# Pairing a minibinder with a pilus chaperone strand

A β-strand with a free edge sets a binder two chemical tasks: supply hydrogen-bond partners for its backbone, and accommodate the side chains projecting from it. On this target, a periplasmic pilus exported chaperone from Pseudomonadota, those side chains mix greasy leucine and isoleucine with positively charged arginine and lysine.

Target sequence: MSYKLSCPMLVSTALMAQLTTASLTAHASVTPDRTRLVFNESDKSISVTLRNNNEKLPYLAQSWLEDEKGNKITSPLAVLPPVQRIDAMMNGQVKIQALPDIHTLPSDRESLFYYNVREIPPKSGKANTLQIALQTRIKLFWRPKALEKIDMRNRGSLRSHSRAAARTIPSITRRRTTSSSAMPAHRRKG

Starting 64-residue minibinder: DNPDDDPVDITLFFMEELLPQVKKLADRIIASMKRQIPNARVRKDLRPLGGGRAKYKLTFTWRD

Co-folded model of the target and the binder:
Amino acid sequence: MSYKLSCPMLVSTALMAQLTTASLTAHASVTPDRTRLVFNESDKSISVTLRNNNEKLPYLAQSWLEDEKGNKITSPLAVLPPVQRIDAMMNGQVKIQALPDIHTLPSDRESLFYYNVREIPPKSGKANTLQIALQTRIKLFWRPKALEKIDMRNRGSLRSHSRAAARTIPSITRRRTTSSSAMPAHRRKG
Amino acid sequence: DNPDDDPVDITLFFMEELLPQVKKLADRIIASMKRQIPNARVRKDLRPLGGGRAKYKLTFTWRD
Repeated sequence: MSYKLSCPMLVSTALMAQLTTASLTAHASVTPDRTRLVFNESDKSISVTLRNNNEKLPYLAQSWLEDEKGNKITSPLAVLPPVQRIDAMMNGQVKIQALPDIHTLPSDRESLFYYNVREIPPKSGKANTLQIALQTRIKLFWRPKALEKIDMRNRGSLRSHSRAAARTIPSITRRRTTSSSAMPAHRRKG
Repeated sequence: DNPDDDPVDITLFFMEELLPQVKKLADRIIASMKRQIPNARVRKDLRPLGGGRAKYKLTFTWRD
């Protein structure tokens, strides 16, 4: 039986493969820590961790945002810093924050943006330096409070459905039920 | 199929003489991504940029 490697082994295999390729070229892989970003309206900012996987060289990381059509933007979300140096095998942080224009976005649906990071290889003193530069582009969702409040009762008749959705309890939760009548006053807020 | 639900673009920029190395790197990136997200689909797009430069774009899509 062919057994699948555990997640740690799978990650190790992929890292070793990338290191092998890097030994042939100036390889850097400045990558974000997630494949999708969510900015809730209740957040003041969110952060993204970037990692420089190059063993020897510092890289610059250039970050920017796009709207849903792929146009570069500087509002209603901003990325800080737009460029940073990340030393070999170190992490950098990118902060995405809301600007005042964020209040022009719809309050009843998510808005789609894109986060981009592109690595910039260090300047080489050698002529004809062979380099590969990687750019990653991932979705960034702005989520208005109304959609966050699904976790909170918005009509009073719903039990906290986000909490209920987090529980996979076909029988136990139902048995412990609604007898919690003390909650009706709490539902009045909804 | 809605490939735009969760697209991640990974683009490699390089001088054209590195194309063999870039293809090997791209294959390893694809393998790593599919191990993490087994139902991921990949679209490959190789384009010249002029001046002996090129880009190789990998677009990953999947359904949650």

In the starting model, the binder's first strand runs alongside a target strand, with binder D9, T11 and F13 making backbone hydrogen bonds to target R137, Q135 and A133, respectively. All structures and binding outcomes here are computational estimates, and none has been measured.

Each step makes one or two swaps in the baseline, the best design so far. Target residues are always marked as such, and all others belong to the binder. The modelled pose shifts at every step, so contacts can also change far from a swap.

## 1. E17M

Problem: What happens when E17M replaces a charged loop glutamate with methionine?

Solution: The swap is predicted to be neutral, and the baseline stays. E17 has no lasting contact with the target, and M17 only grazes target T129, so the added hydrophobic surface seems to go largely unused.

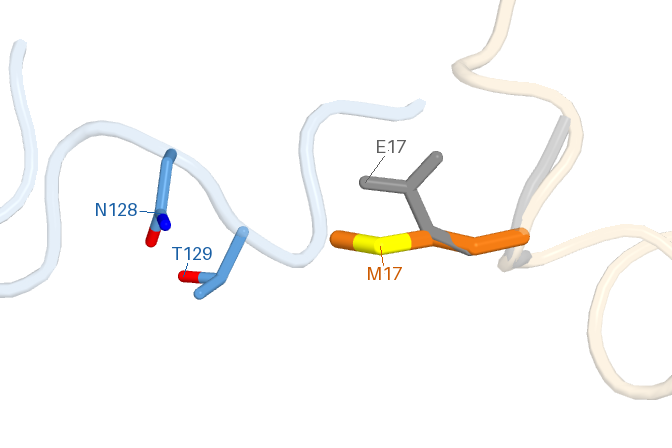
E17M near target N128 and T129, with the old side chain gray, the new one orange and target residues blue. The close-ups each come from a single predicted structure, whose polar contacts are dashed; the discussion ignores those that don't recur across predictions.

## 2. T11N

Problem: How does T11N, an amide in place of threonine, affect the first strand?

Solution: The modelled interaction gets much weaker. N11 keeps the backbone bond to target Q135 and even adds packing and another hydrogen bond there, but D5 loses its backbone hydrogen bond to target K139. Branched threonine generally suits strands better than asparagine does, which may outweigh the new contacts.

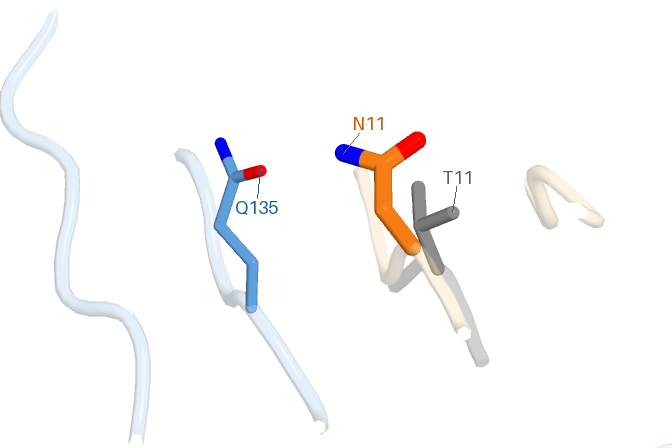
T11N beside target Q135.

## 3. F14H

Problem: Farther along that strand, what does the smaller, more polar ring of F14H do?

Solution: It is predicted to be harmful. Both rings only brush target Q131 and I132, so local contacts do not explain the result. Elsewhere, M33 settles against target I172, while the bond from D5 to target K139 disappears.

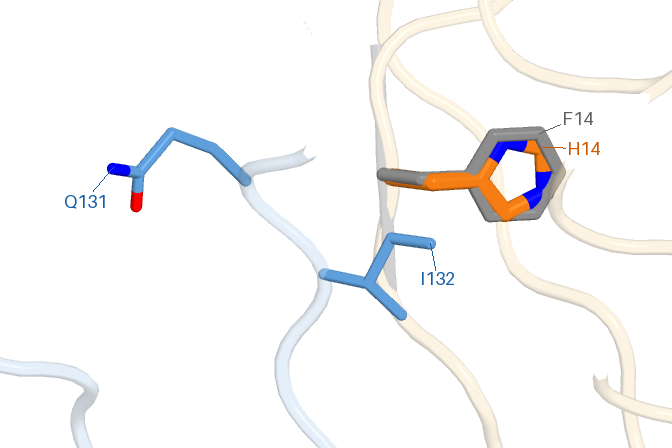
F14H with target Q131 and I132.

## 4. D6N

Problem: What follows when D6N removes a negative charge at the start of the first strand?

Solution: The modelled interaction gets stronger, and D6N joins the baseline. D6 rests against target R36 and forms a salt bridge with it, whereas N6 has no consistent partner in this model. The contacts do not explain the gain, though less repulsion within the binder's acidic opening stretch is one possibility.

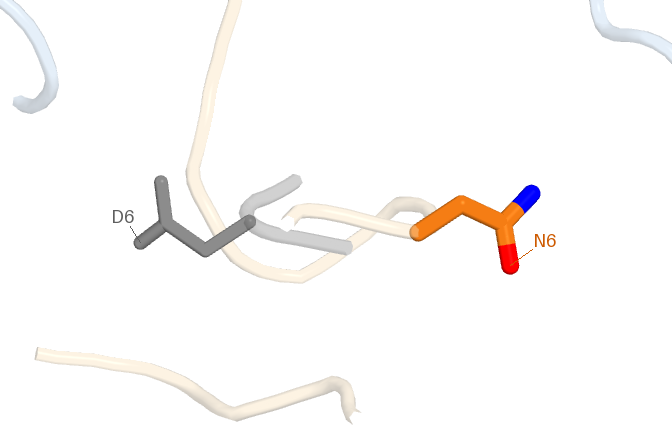
D6N, with no target residue close enough to be drawn.

## 5. F13Q

Problem: How does the strand respond when F13Q trades an aromatic ring for a flexible amide?

Solution: This swap is predicted to be strongly deleterious. F13 nestles against target R118, A133 and Q135, while Q13 retains only the backbone bond to target A133. L18 also loses contact with target Q131. Backbone pairing apparently cannot make up for the ring's broad packing surface.

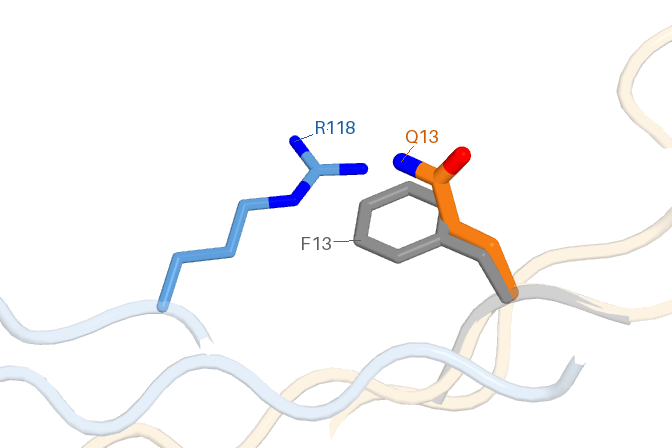
F13Q near target R118.

## 6. D64S

Problem: Does D64S, a small uncharged side chain at the binder's C-terminus, make a difference?

Solution: The predicted effect is neutral, so D64 stays. Aspartate makes only glancing contact with target R163 and R167, and serine has no regular partner. Such a loose meeting of opposite charges probably contributes little.

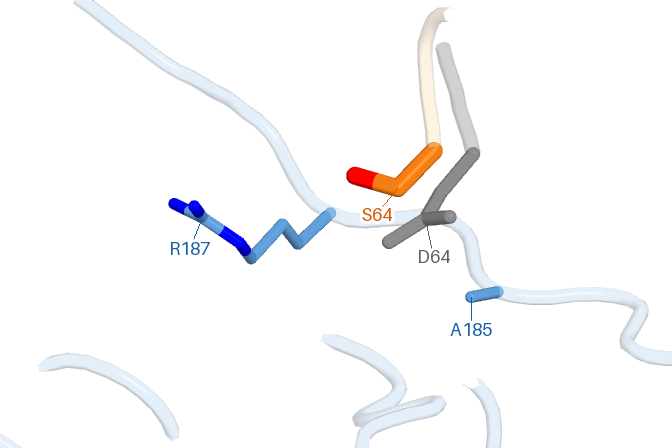
D64S with target A185 and R187.

## 7. L12A and I37M

Problem: What comes of combining L12A in the first strand with I37M in a loop?

Solution: Together they are predicted to be very harmful. L12 sits snugly against target I132 and L134, which A12 hardly reaches. Packing also disappears between I10 and target L134, and between F13 and target A133. Neither residue at position 37 engages the target, making L12A the likelier cause, although the swaps are not tested separately.

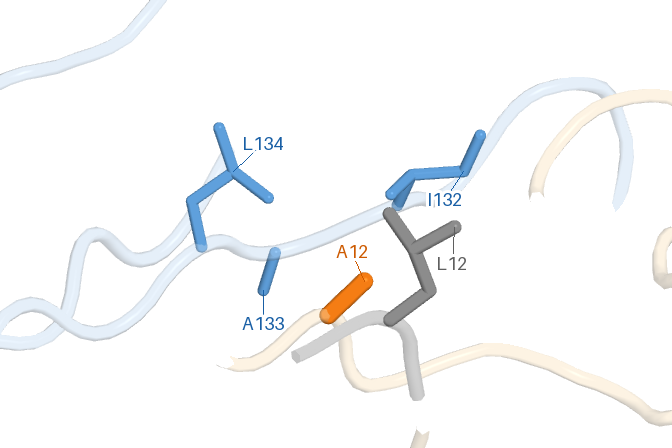
L12A beside target I132, A133 and L134.

## 8. L18F

Problem: What does L18F do by turning a loop leucine into a larger aromatic residue?

Solution: The modelled interaction is about as strong as before, and the baseline keeps leucine. L18 lies against target Q131, whereas F18 lies against target L130. One contact seems simply to replace another.

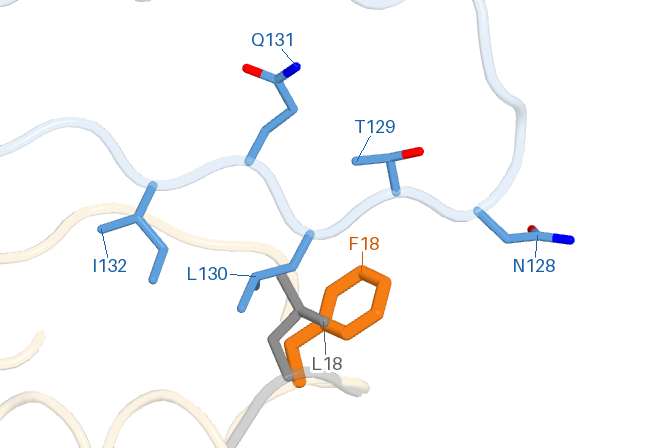
L18F along target residues N128 to I132.

## 9. D1N and F13R

Problem: How does the binder fare with D1N at its N-terminus and F13R in the strand?

Solution: Its modelled interaction becomes far weaker. Position 1 has no stable target contact either way. R13 keeps the backbone bond to target A133 and hydrogen-bonds to target Q135, but now packs only against target R118, bringing two positive charges together. L12 loses target I132 as L18 picks it up. Repulsion and loss of the ring are plausible causes, though D1N cannot be excluded.

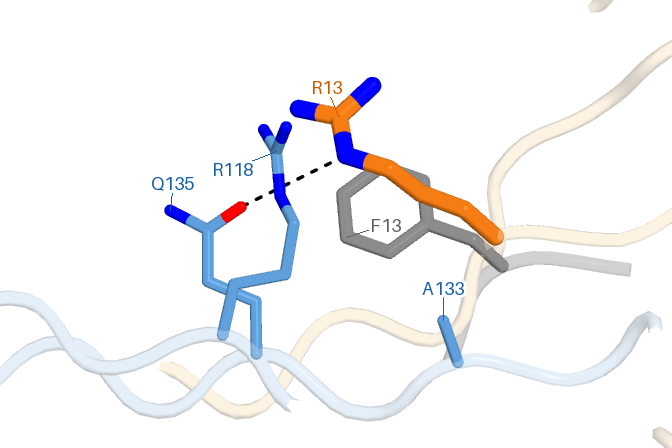
F13R among target R118, A133 and Q135.

## 10. P7Q and S32A

Problem: What is the effect of P7Q in the first strand together with S32A in the helix?

Solution: The pair is predicted to be beneficial, and both swaps enter the baseline. P7 only skims target R137, I138 and K139, while Q7 packs against that lysine. A32 gives up serine's faint contact with target S23. D9 gains packing against target R137, although positive K57 also comes near that arginine. Removing proline may regularize the strand and alanine may steady the helix, but neither swap can be credited alone.

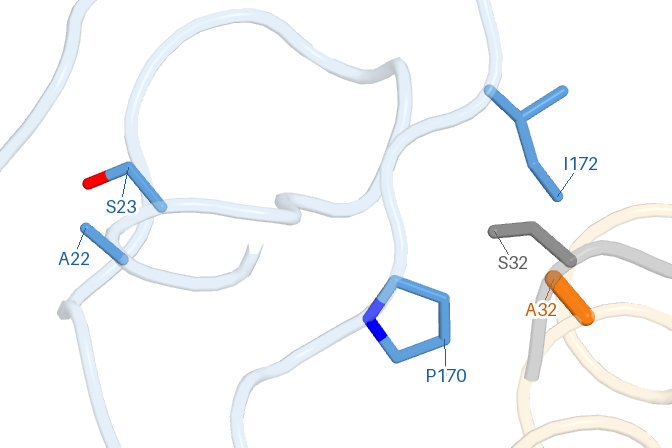
S32A with target A22, S23, P170 and I172.

## 11. E17Q

Problem: Back in the loop, what if E17Q removes the charge but keeps the size?

Solution: It is predicted to be harmless, but is not carried forward. Unlike glutamate, Q17 leans on target L130. In the helix, Q21 gains contact with target L24 while L25 loses target H27, and these changes may roughly cancel.

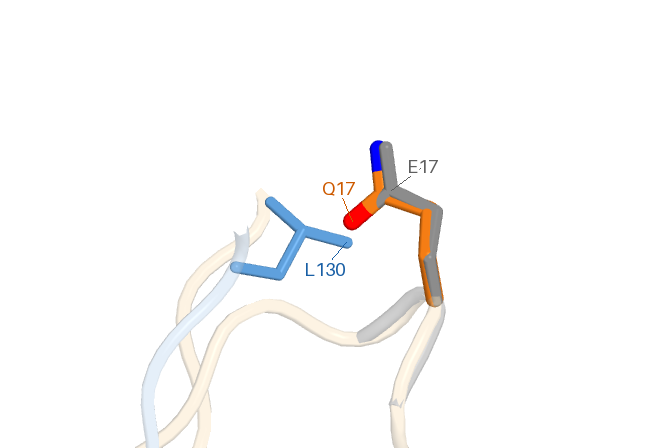
E17Q beside target L130.

## 12. D9N

Problem: What happens when D9N neutralizes an aspartate midway along the first strand?

Solution: The swap is predicted to be neutral, leaving the baseline unchanged. N9 preserves the backbone bond to target R137, and a hydrogen bond replaces the salt bridge and packing. Contacts from Q7 to target K139 and from L25 to target H27 also lapse. The charge appears dispensable when an amide can meet the arginine.

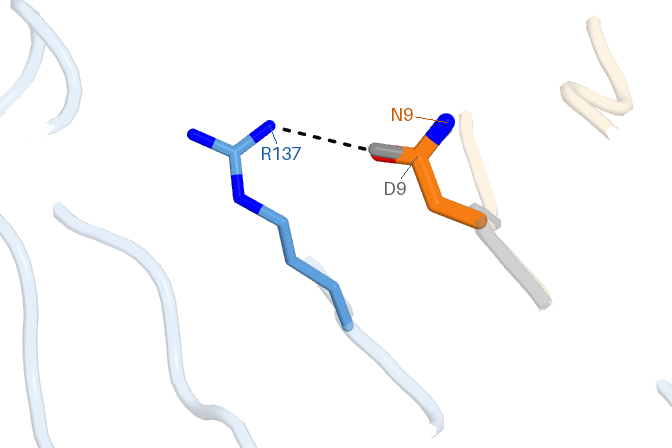
D9N beside target R137.

## 13. M33Q

Problem: Does making the helix more polar with M33Q alter the outcome?

Solution: Predicted binding holds about level, and M33 remains. Neither side chain makes a persistent contact with the target in these poses, which probably explains the indifference.

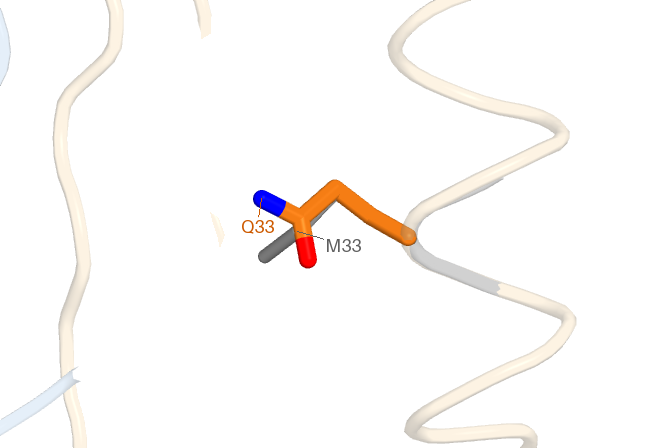
M33Q, with no target residue near enough to show.

## 14. Q7E and Q21E

Problem: What do two new negative charges do, with Q7E in the strand and Q21E in the helix?

Solution: Their combined effect is predicted to be neutral, and neither is kept. E7 rests against target K139 as Q7 does, with no salt bridge appearing, and position 21 stays unengaged. K57 is no longer close to target R137, but no net gain follows.

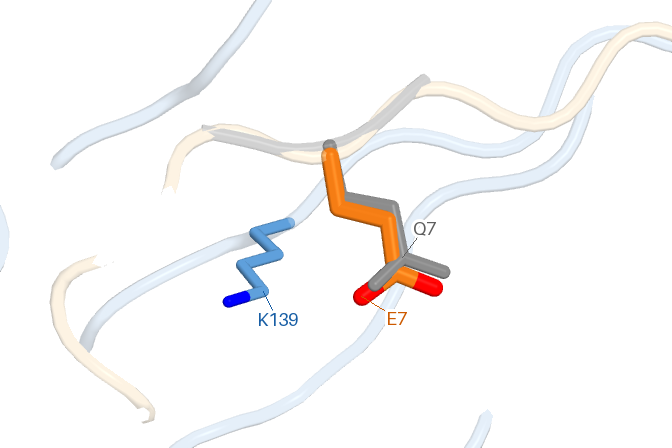
Q7E beside target K139.

## 15. Q7M and Q21R

Problem: What if Q7M and Q21R give those positions a hydrophobic side chain and a positive one?

Solution: This pair is predicted to be harmless without being helpful, so the baseline stands. M7 keeps the contact with target K139 and adds target Y114, while R21, like Q21, finds no partner. K57 again parts from target R137. Position 7 seems to accept long side chains of quite different chemistry.

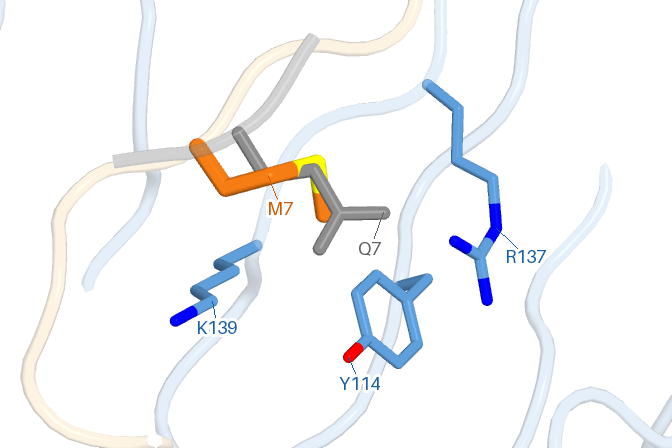
Q7M with target Y114, R137 and K139.

## The resulting design

The best design carries D6N, P7Q and S32A, and its modelled interaction is much stronger than that of the starting binder.

Final sequence: DNPDDNQVDITLFFMEELLPQVKKLADRIIAAMKRQIPNARVRKDLRPLGGGRAKYKLTFTWRD

Its interface is predicted with confidence. In this model N6 does hydrogen-bond to target R36, and the backbones of N2, P3 and D5 hydrogen-bond to target K139.

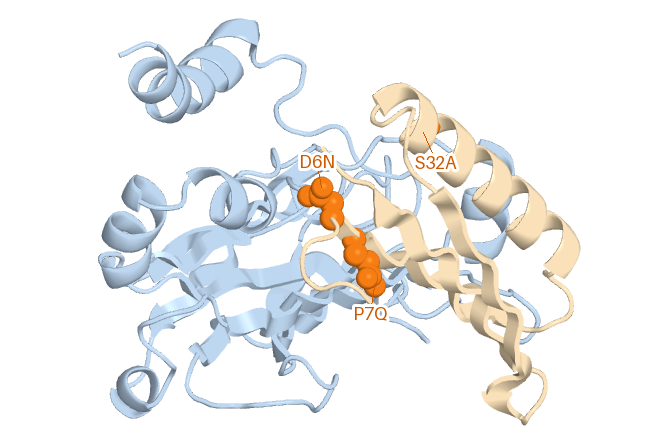
The whole final complex, with the target pale blue, the binder pale orange and side chains that differ from the start as orange spheres.

## What this target wants

The predictions favor a strand whose positions 9, 11 and 13 pair with the backbone of target R137, Q135 and A133. Hydrophobic side chains surround that pairing: V8 meets target T35 and I138, I10 and L12 cover target L134, and L12, V22 and L25 gather around target I132. W62 adds contact with target T35.

Among the variants tried, the predictions prefer phenylalanine at 13, lying against target R118, along with threonine at 11, phenylalanine at 14 and probably a full-sized leucine at 12. They argue against glutamine or arginine at 13, asparagine at 11, histidine at 14 and alanine at 12, though the arginine and alanine evidence comes from paired swaps.

Near the target's positive residues, the models do not demand opposite charges. They favor neutral asparagine at 6, accept aspartate or asparagine at 9, and allow glutamine, glutamate or methionine at 7. Overall, they favor preserving strand pairing and hydrophobic packing over adding salt bridges.